The target was the general stress protein CsbD from Steroidobacteraceae, or possibly one domain of it. Its site spanned helical residues and a loop, combining small and hydrophobic side chains with several arginines and lysines.

Target sequence: MDWILVESNWAQFQGTVKARWLKLDGQQLQAIAGKRASLLGAIQEVYGISRSDAEREIRAFEARNKSYRPK

Starting binder, a nanobody numbered sequentially along its chain: EVQLVESGGGLVQPGGSLRLSCAASGRTISSYNMAWFRQAPGQEREFVAGIDGRDGDTLYADSVRGRFTNSRDNSKNTLYLQMNSLRAEDTAVYYCAATGSIVTSRELEGDDDVYWGQGTLVTVSS

A model of the two together, with the target as the first chain:
Amino acid sequence: MDWILVESNWAQFQGTVKARWLKLDGQQLQAIAGKRASLLGAIQEVYGISRSDAEREIRAFEARNKSYRPK
Amino acid sequence: EVQLVESGGGLVQPGGSLRLSCAASGRTISSYNMAWFRQAPGQEREFVAGIDGRDGDTLYADSVRGRFTNSRDNSKNTLYLQMNSLRAEDTAVYYCAATGSIVTSRELEGDDDVYWGQGTLVTVSS
Repeated sequence: MDWILVESNWAQFQGTVKARWLKLDGQQLQAIAGKRASLLGAIQEVYGISRSDAEREIRAFEARNKSYRPK
Repeated sequence: EVQLVESGGGLVQPGGSLRLSCAASGRTISSYNMAWFRQAPGQEREFVAGIDGRDGDTLYADSVRGRFTNSRDNSKNTLYLQMNSLRAEDTAVYYCAATGSIVTSRELEGDDDVYWGQGTLVTVSS
């Protein structure tokens, strides 16, 4: 997954992130702004899981969206 | 693989009510995140309501809280959205979405894709 493309196209991509992590609210999604490190921190905080568990979730998500291309 | 089919959209007057259904097939979705999104012309897709697959928590956008109720019938593998006190700004195509969630502490279960239905049109107009 190319996070530079995700960041540049965040308005289109954030729905996919929201669907995967429903507890992230609109303010948090806006603050994440397509940055991988910010997403990692938000998942840890909102879901109360370890950094390694949150990292594992993001890696699985990246594998599923490996070929992401903005429309 | 999961297939989602939305139904129940239509034309309704302001203040009216509609009930949307999202029938899932292909797999049992009881542990999936299930959500409603909507998209008006020229807008990005917007979250409306969801049920978190990990703990069953129900989540609502602020614009619909108190007016919409999201629910799931696992015996029918179906997600519902009860929409009350409808307003012109609720006019949109409503989409059902499903994705696998973490049901164990360390491992993802189910599909790795986000599944979207084809949408059902809701028009709120005099």

Every structure and outcome here was computed, and none was measured.

At the start, the binder's framework residues F37 and F47 lay against the target's K18, and its CDR1 residue N33 hydrogen-bonded to the backbone of target A19 and R20. CDR2 met the target's L22, K23, Y47 and E57, while CDR3 reached its A19, R20 and R64. All swaps below were in the binder.

## Round 1: T99W and L108W

When T99W and L108W were introduced into CDR3 of the starting design, predicted binding declined sharply. T99 had rested on the target's R20, and L108 had grazed its R64. The variant could not be placed reliably, so crowding by the tryptophans was only a possible explanation.

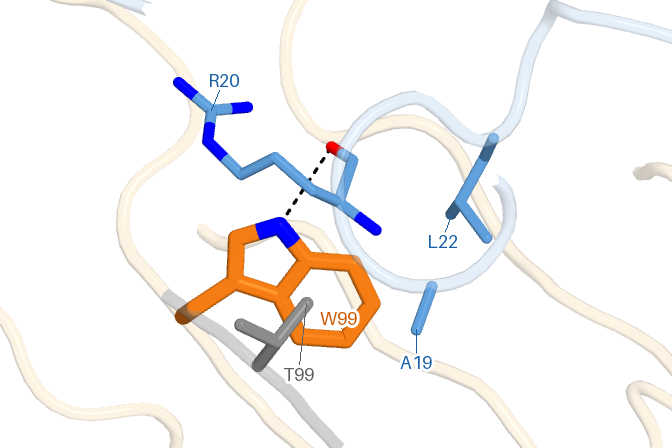
T99W near target A19, R20 and L22, with the old side chain gray, the new one orange and target residues blue. Here and below, any dashes link polar atoms that lie close in one sampled model; the description keeps to bonds found in a majority of the models.

## Round 2: N33L and S105V

The N33L and S105V variant was predicted to bind far worse, and its position on the target was uncertain. S105 in CDR3 had made no lasting contact, but N33 had bonded to the target backbone. Leucine cannot make such side-chain hydrogen bonds, which made N33L the likelier cause.

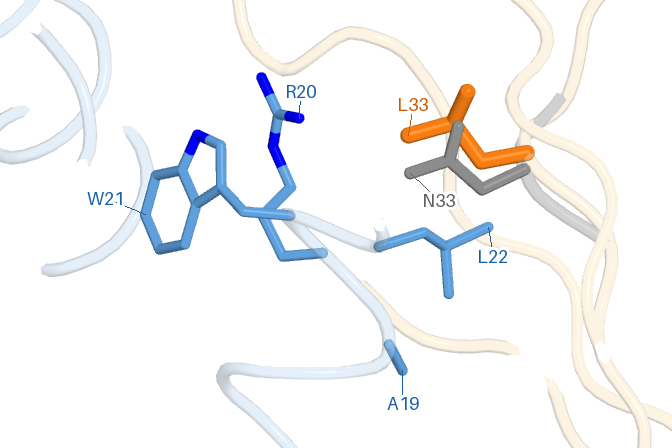
N33L beside target A19, R20, W21 and L22.

## Round 3: T99S and S101E

Relative to the running best, T99S with S101E made the modelled interaction neither stronger nor weaker, and neither swap was kept. The smaller S99 only brushed the target's A19 and R20, and E101 formed no salt bridge with that arginine. New packing of binder I102 on target R20 and A60 may have compensated.

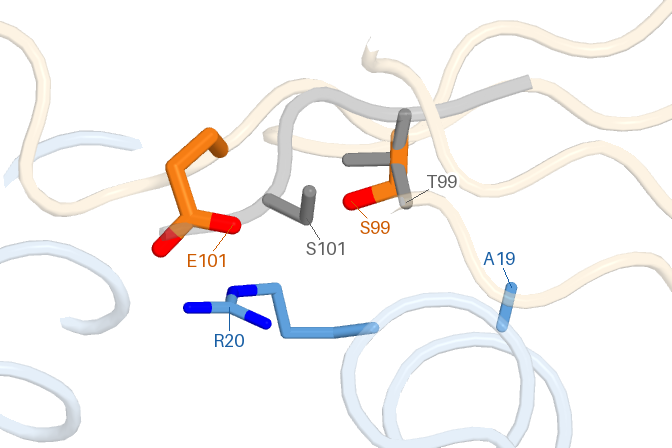
T99S and S101E near target A19 and R20.

## Round 4: D52L and D55L

D52L and D55L within CDR2 disfavored predicted binding. L52 packed against the target's L22 and K23 but lost the hydrogen bond to its Y47, and L55 gave up a salt bridge to K23. The binder shifted, and its N33 lost its backbone bonds. Added hydrophobic contact apparently did not replace these polar ones.

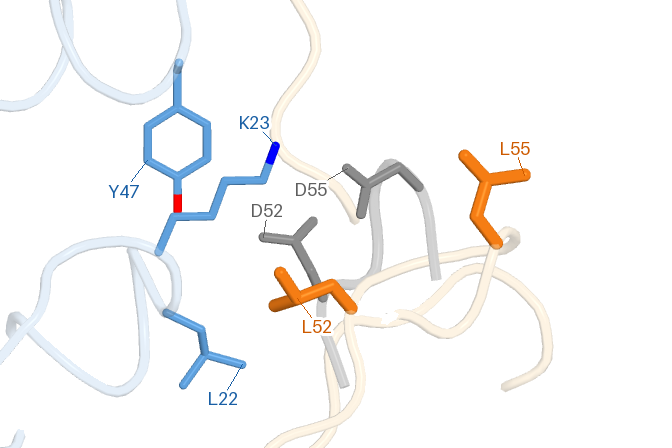
D52L and D55L with target L22, K23 and Y47.

## Round 5: D55L and G100Y

D55L and G100Y left the nanobody a weaker binder in the model. In CDR3, Y100 reached the target's R64, where glycine had only skimmed its R20. However, the salt bridge from position 55 to target K23 vanished, as did binder D52's packing on that lysine, and these losses probably outweighed the gain.

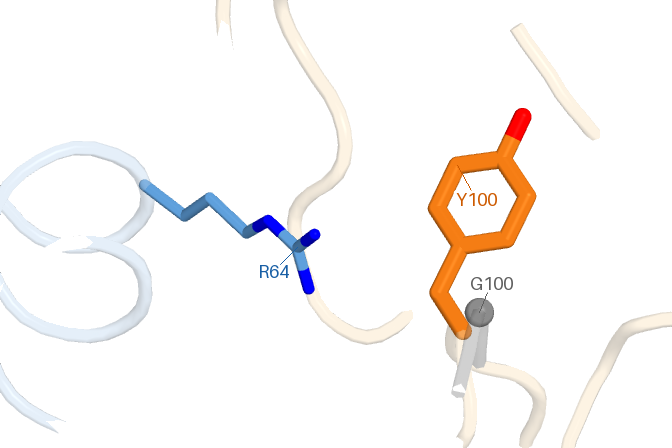
G100Y beside target R64.

## Round 6: G53R and R54Y

When G53R and R54Y were introduced into CDR2, computed binding declined. Y54 stayed against the target's Y47 and removed a positive charge from near its R20, but traded a salt bridge to target E57 for a hydrogen bond. R53 hardly reached that glutamate and so seemed a poor substitute.

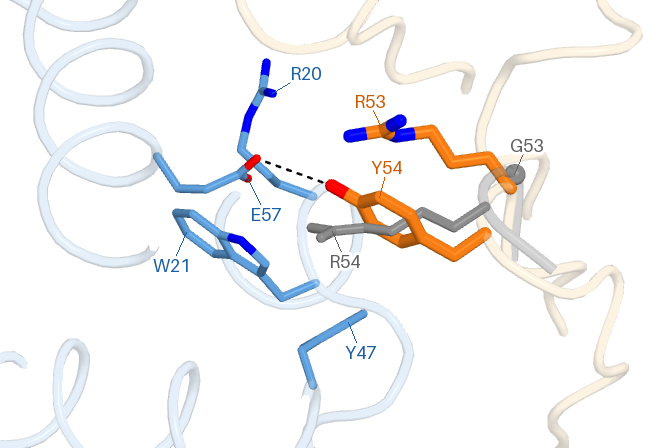
R54Y and G53R among target R20, W21, Y47 and E57.

## Round 7: R106Q and D111N

The R106Q and D111N variant was expected to bind about as well and was not kept. Both CDR3 charges seemed dispensable together: position 106 stayed clear of the target, and position 111 only grazed the target's R64 with either side chain.

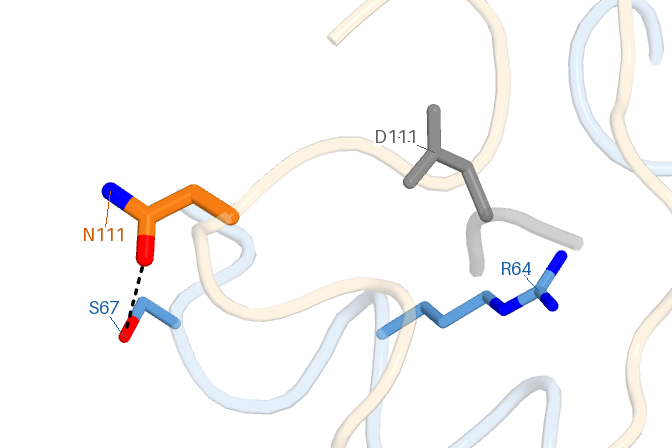
D111N near target R64 and S67, with the old binder laid onto the new pose.

## Round 8: R54Y and D55Y

Relative to the running best, R54Y with D55Y made the predicted interaction much weaker. Y55 lay against the target's K23 and Y47, while Y54 held no stable contact. The salt bridges to target E57 and K23 were both gone, and aromatic packing appeared unable to make up for them.

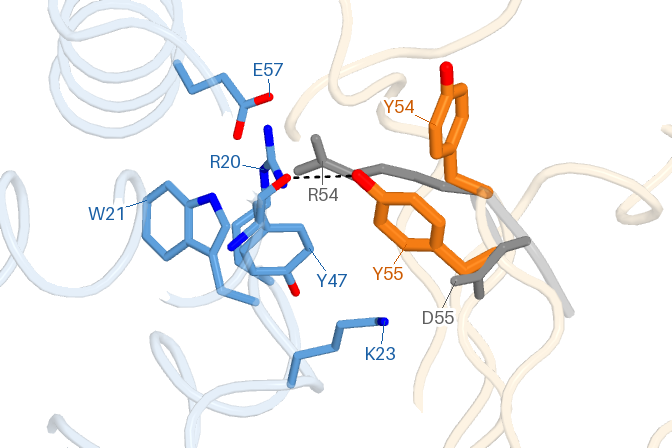
R54Y and D55Y with target R20, W21, K23, Y47 and E57.

## Round 9: T99S and D112S

T99S and D112S within CDR3 favored predicted binding, and this variant became the running best. S99 kept the packing on the target's R20. D112 had lain on target R64 and bonded to it through the backbone, whereas S112 settled against target A60 and F61, perhaps because a small, uncharged residue suited that nonpolar patch. Round 3 hinted that T99S contributed little, but neither swap was tested alone.

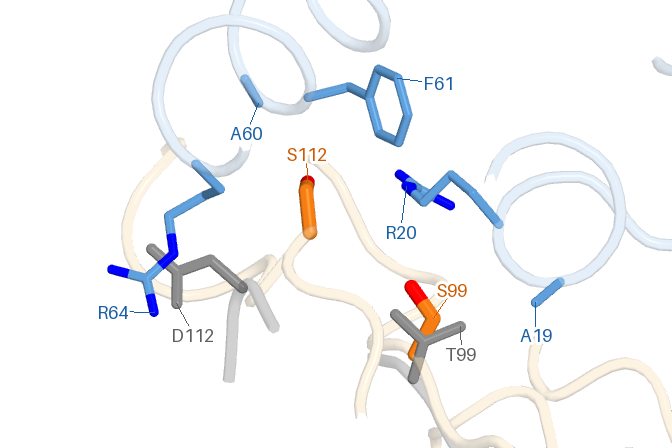
D112S and T99S with target A19, R20, A60, F61 and R64.

## Round 10: A97M and T104I

A97M and T104I, both in CDR3, left the new running best a weaker predicted binder. M97 packed on the target's A19, which alanine had scarcely reached, and the previously free position 104 now brushed target D53 and E57. Binder F37 lost its packing on target G15 and A19, and S99 came away from R20, suggesting that the added bulk displaced existing contacts.

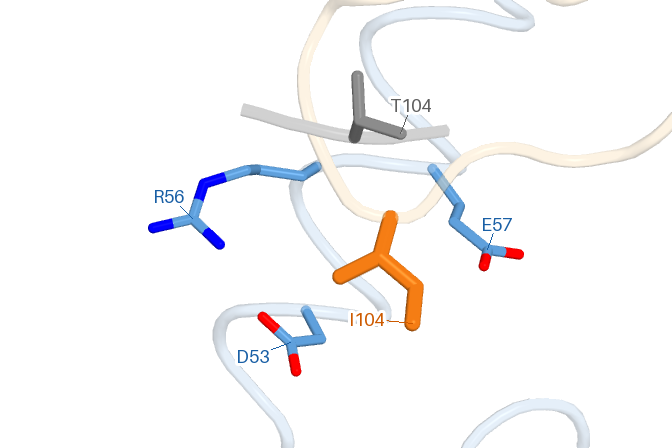
T104I near target D53, R56 and E57.

## Round 11: N33I and R54I

When N33I and R54I were introduced into the running best, modelled binding fell steeply. I33 still touched the target's L22 but could not bond to the backbone of its A19 and R20, and binder D57 lost its salt bridge to target K23. R54 had by then only grazed target Y47, and I54 made no lasting contact, so suspicion fell mainly on position 33.

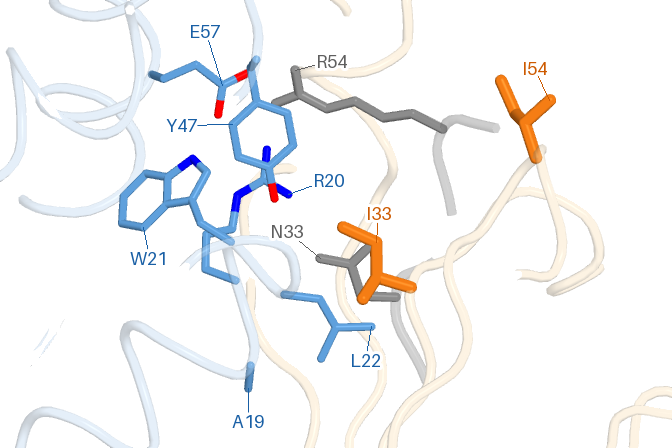
N33I and R54I with target A19, R20, W21, L22, Y47 and E57.

## Round 12: D55Y and L59Y

The D55Y and L59Y variant was predicted to bind worse. In CDR2, Y59 extended leucine's contact with target L22 to K23, but Y55 found no partner. That lysine lost its salt bridges to binder positions 55 and 57 and its packing with D52, which plausibly explained the decline.

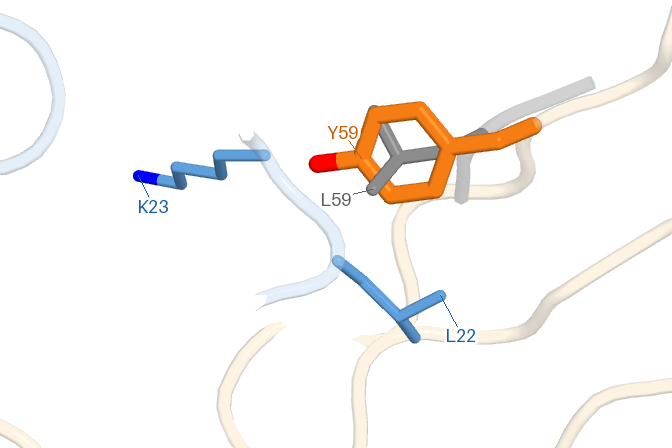
L59Y against target L22 and K23.

## Round 13: V103R and D113I

Relative to the running best, V103R with D113I left the computed interaction about as strong, and both CDR3 swaps were dropped. R103 scarcely touched the target's E57, on which valine had packed. I113 stayed against target R64 without the aspartate's salt bridge. The contacts did not explain why these losses cost so little.

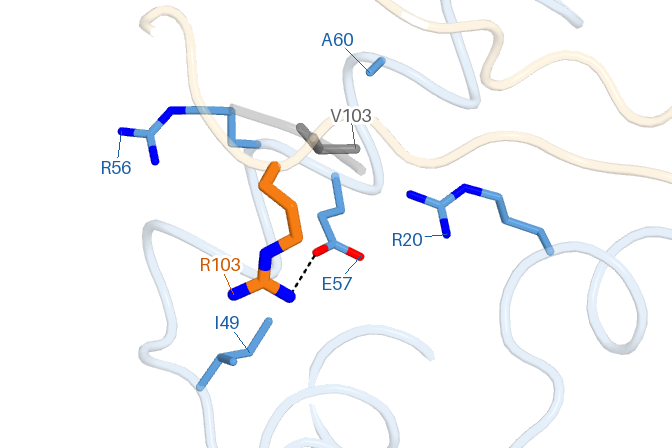
V103R among target R20, I49, R56, E57 and A60.

## Round 14: N33R and S99G

N33R and S99G within the binding region strongly disfavored predicted binding. R33 still bonded to the backbone of target R20, but lost the bond to A19 and put a positive charge beside R20's own. G99 made only faint contact there, and binder D55 and D57 both let go of target K23. Repulsion and lost packing may both have contributed.

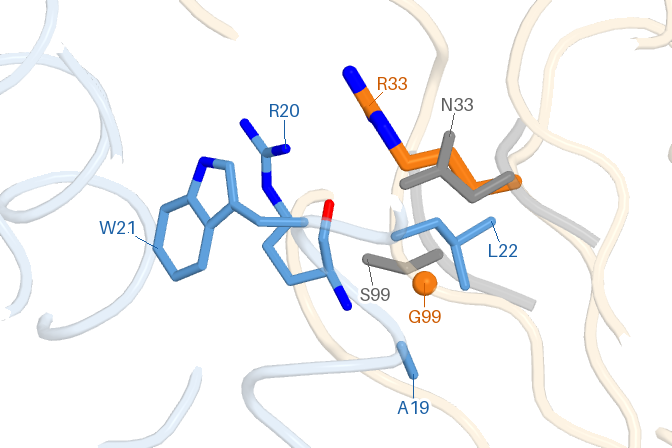
N33R and S99G beside target A19, R20, W21 and L22.

## Round 15: G50D and S112D

G50D and S112D left the nanobody a far weaker binder by prediction, with no dependable placement on the target. S112D restored the starting aspartate where serine had packed on target A60 and F61. Since the starting design had accommodated it, the larger problem may have been G50D, which added a charge to CDR2 near the target's hydrophobic L22.

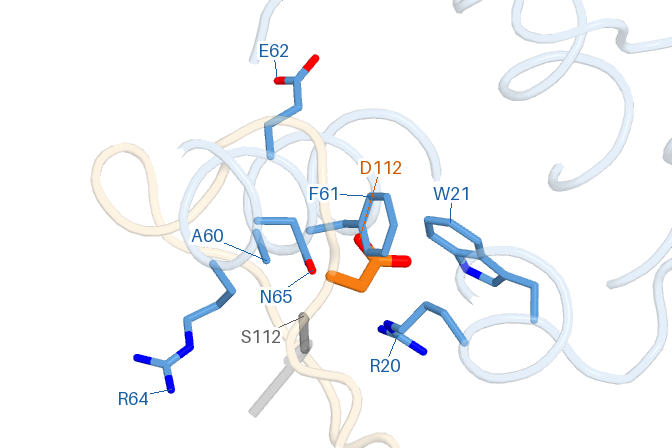
S112D near target A60, F61 and R64, with the variant laid onto the earlier design's pose.

## Round 16: D52N and T104L

When D52N and T104L were introduced into the running best, predicted binding dropped sharply and the binding geometry became uncertain. D52 had lain against the target's K23, while T104 had no regular partner. Removing a negative charge beside the lysine was a plausible cause, though the leucine could not be ruled out.

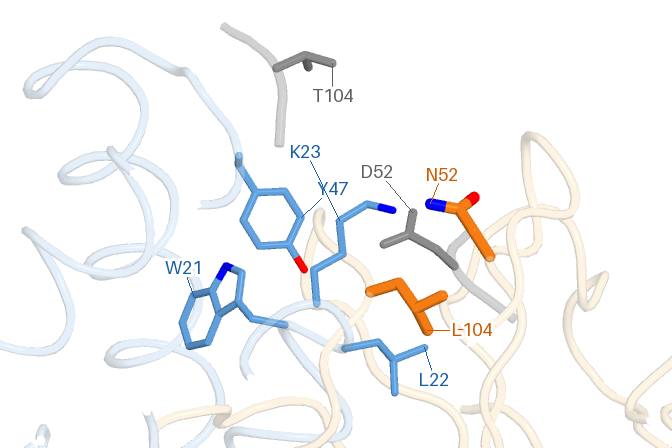
D52N and T104L with target W21, L22, K23 and Y47, the variant laid onto the earlier design's pose.

## Round 17: S105G and Y115R

The S105G and Y115R variant was predicted to bind better, and both CDR3 swaps were kept. Neither new residue held a steady contact, although Y115 had grazed the target's R64. Instead, binder E107 gained a salt bridge to target R20, while S99 and G100 released that arginine and S112 left target A60. The effect seemed indirect, perhaps a loop rearrangement eased by glycine, but the swaps were not separated.

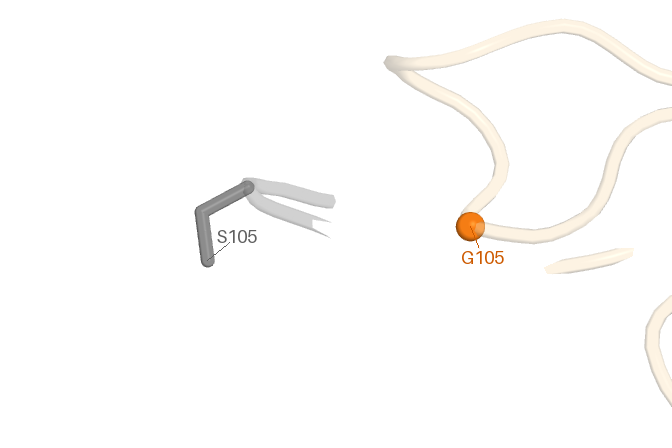
S105G, with the old binder laid onto the new pose and no target residue close enough to be drawn.

## The final design

The best design overall carried T99S, S105G, D112S and Y115R. It was predicted to bind far better than the start, with moderate confidence in the modelled interface.

Final sequence: EVQLVESGGGLVQPGGSLRLSCAASGRTISSYNMAWFRQAPGQEREFVAGIDGRDGDTLYADSVRGRFTNSRDNSKNTLYLQMNSLRAEDTAVYYCAASGSIVTGRELEGDSDVRWGQGTLVTVSS

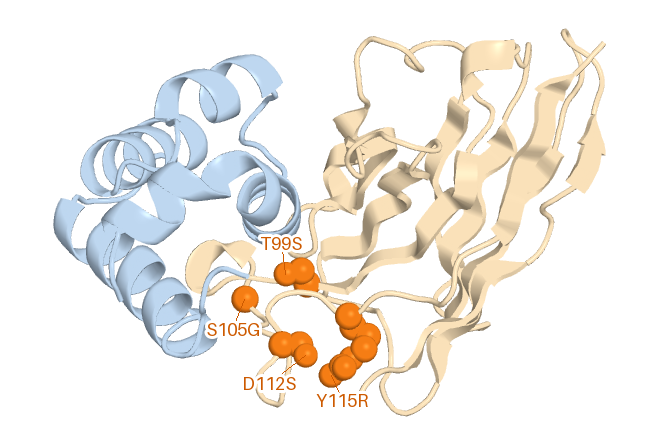
The whole final complex, with the target pale blue, the binder pale orange and side chains that differ from the start as orange spheres.

## What the target wanted

The predictions favored asparagine at binder position 33, bonded to the backbone of target A19 and R20, and aspartates at 52, 55 and 57 around target K23. Hydrophobic binder residues F37, F47, L59 and V114 covered the target's stretch from G15 to L22. In CDR3, I102 and V103 lay against target E57, and E107 and D113 paired with target R20, although an earlier variant had tolerated losing the charge at 113. Small serines at 99 and 112 were favored together, as were G105 and R115.

The predictions argued against replacing binder N33, removing acidic groups near target K23, and adding bulk or charge near target A19 and L22. Because swaps always came in pairs, these preferences remained inferences, best supported at positions 33 and 55, where every variant with a replacement fared worse.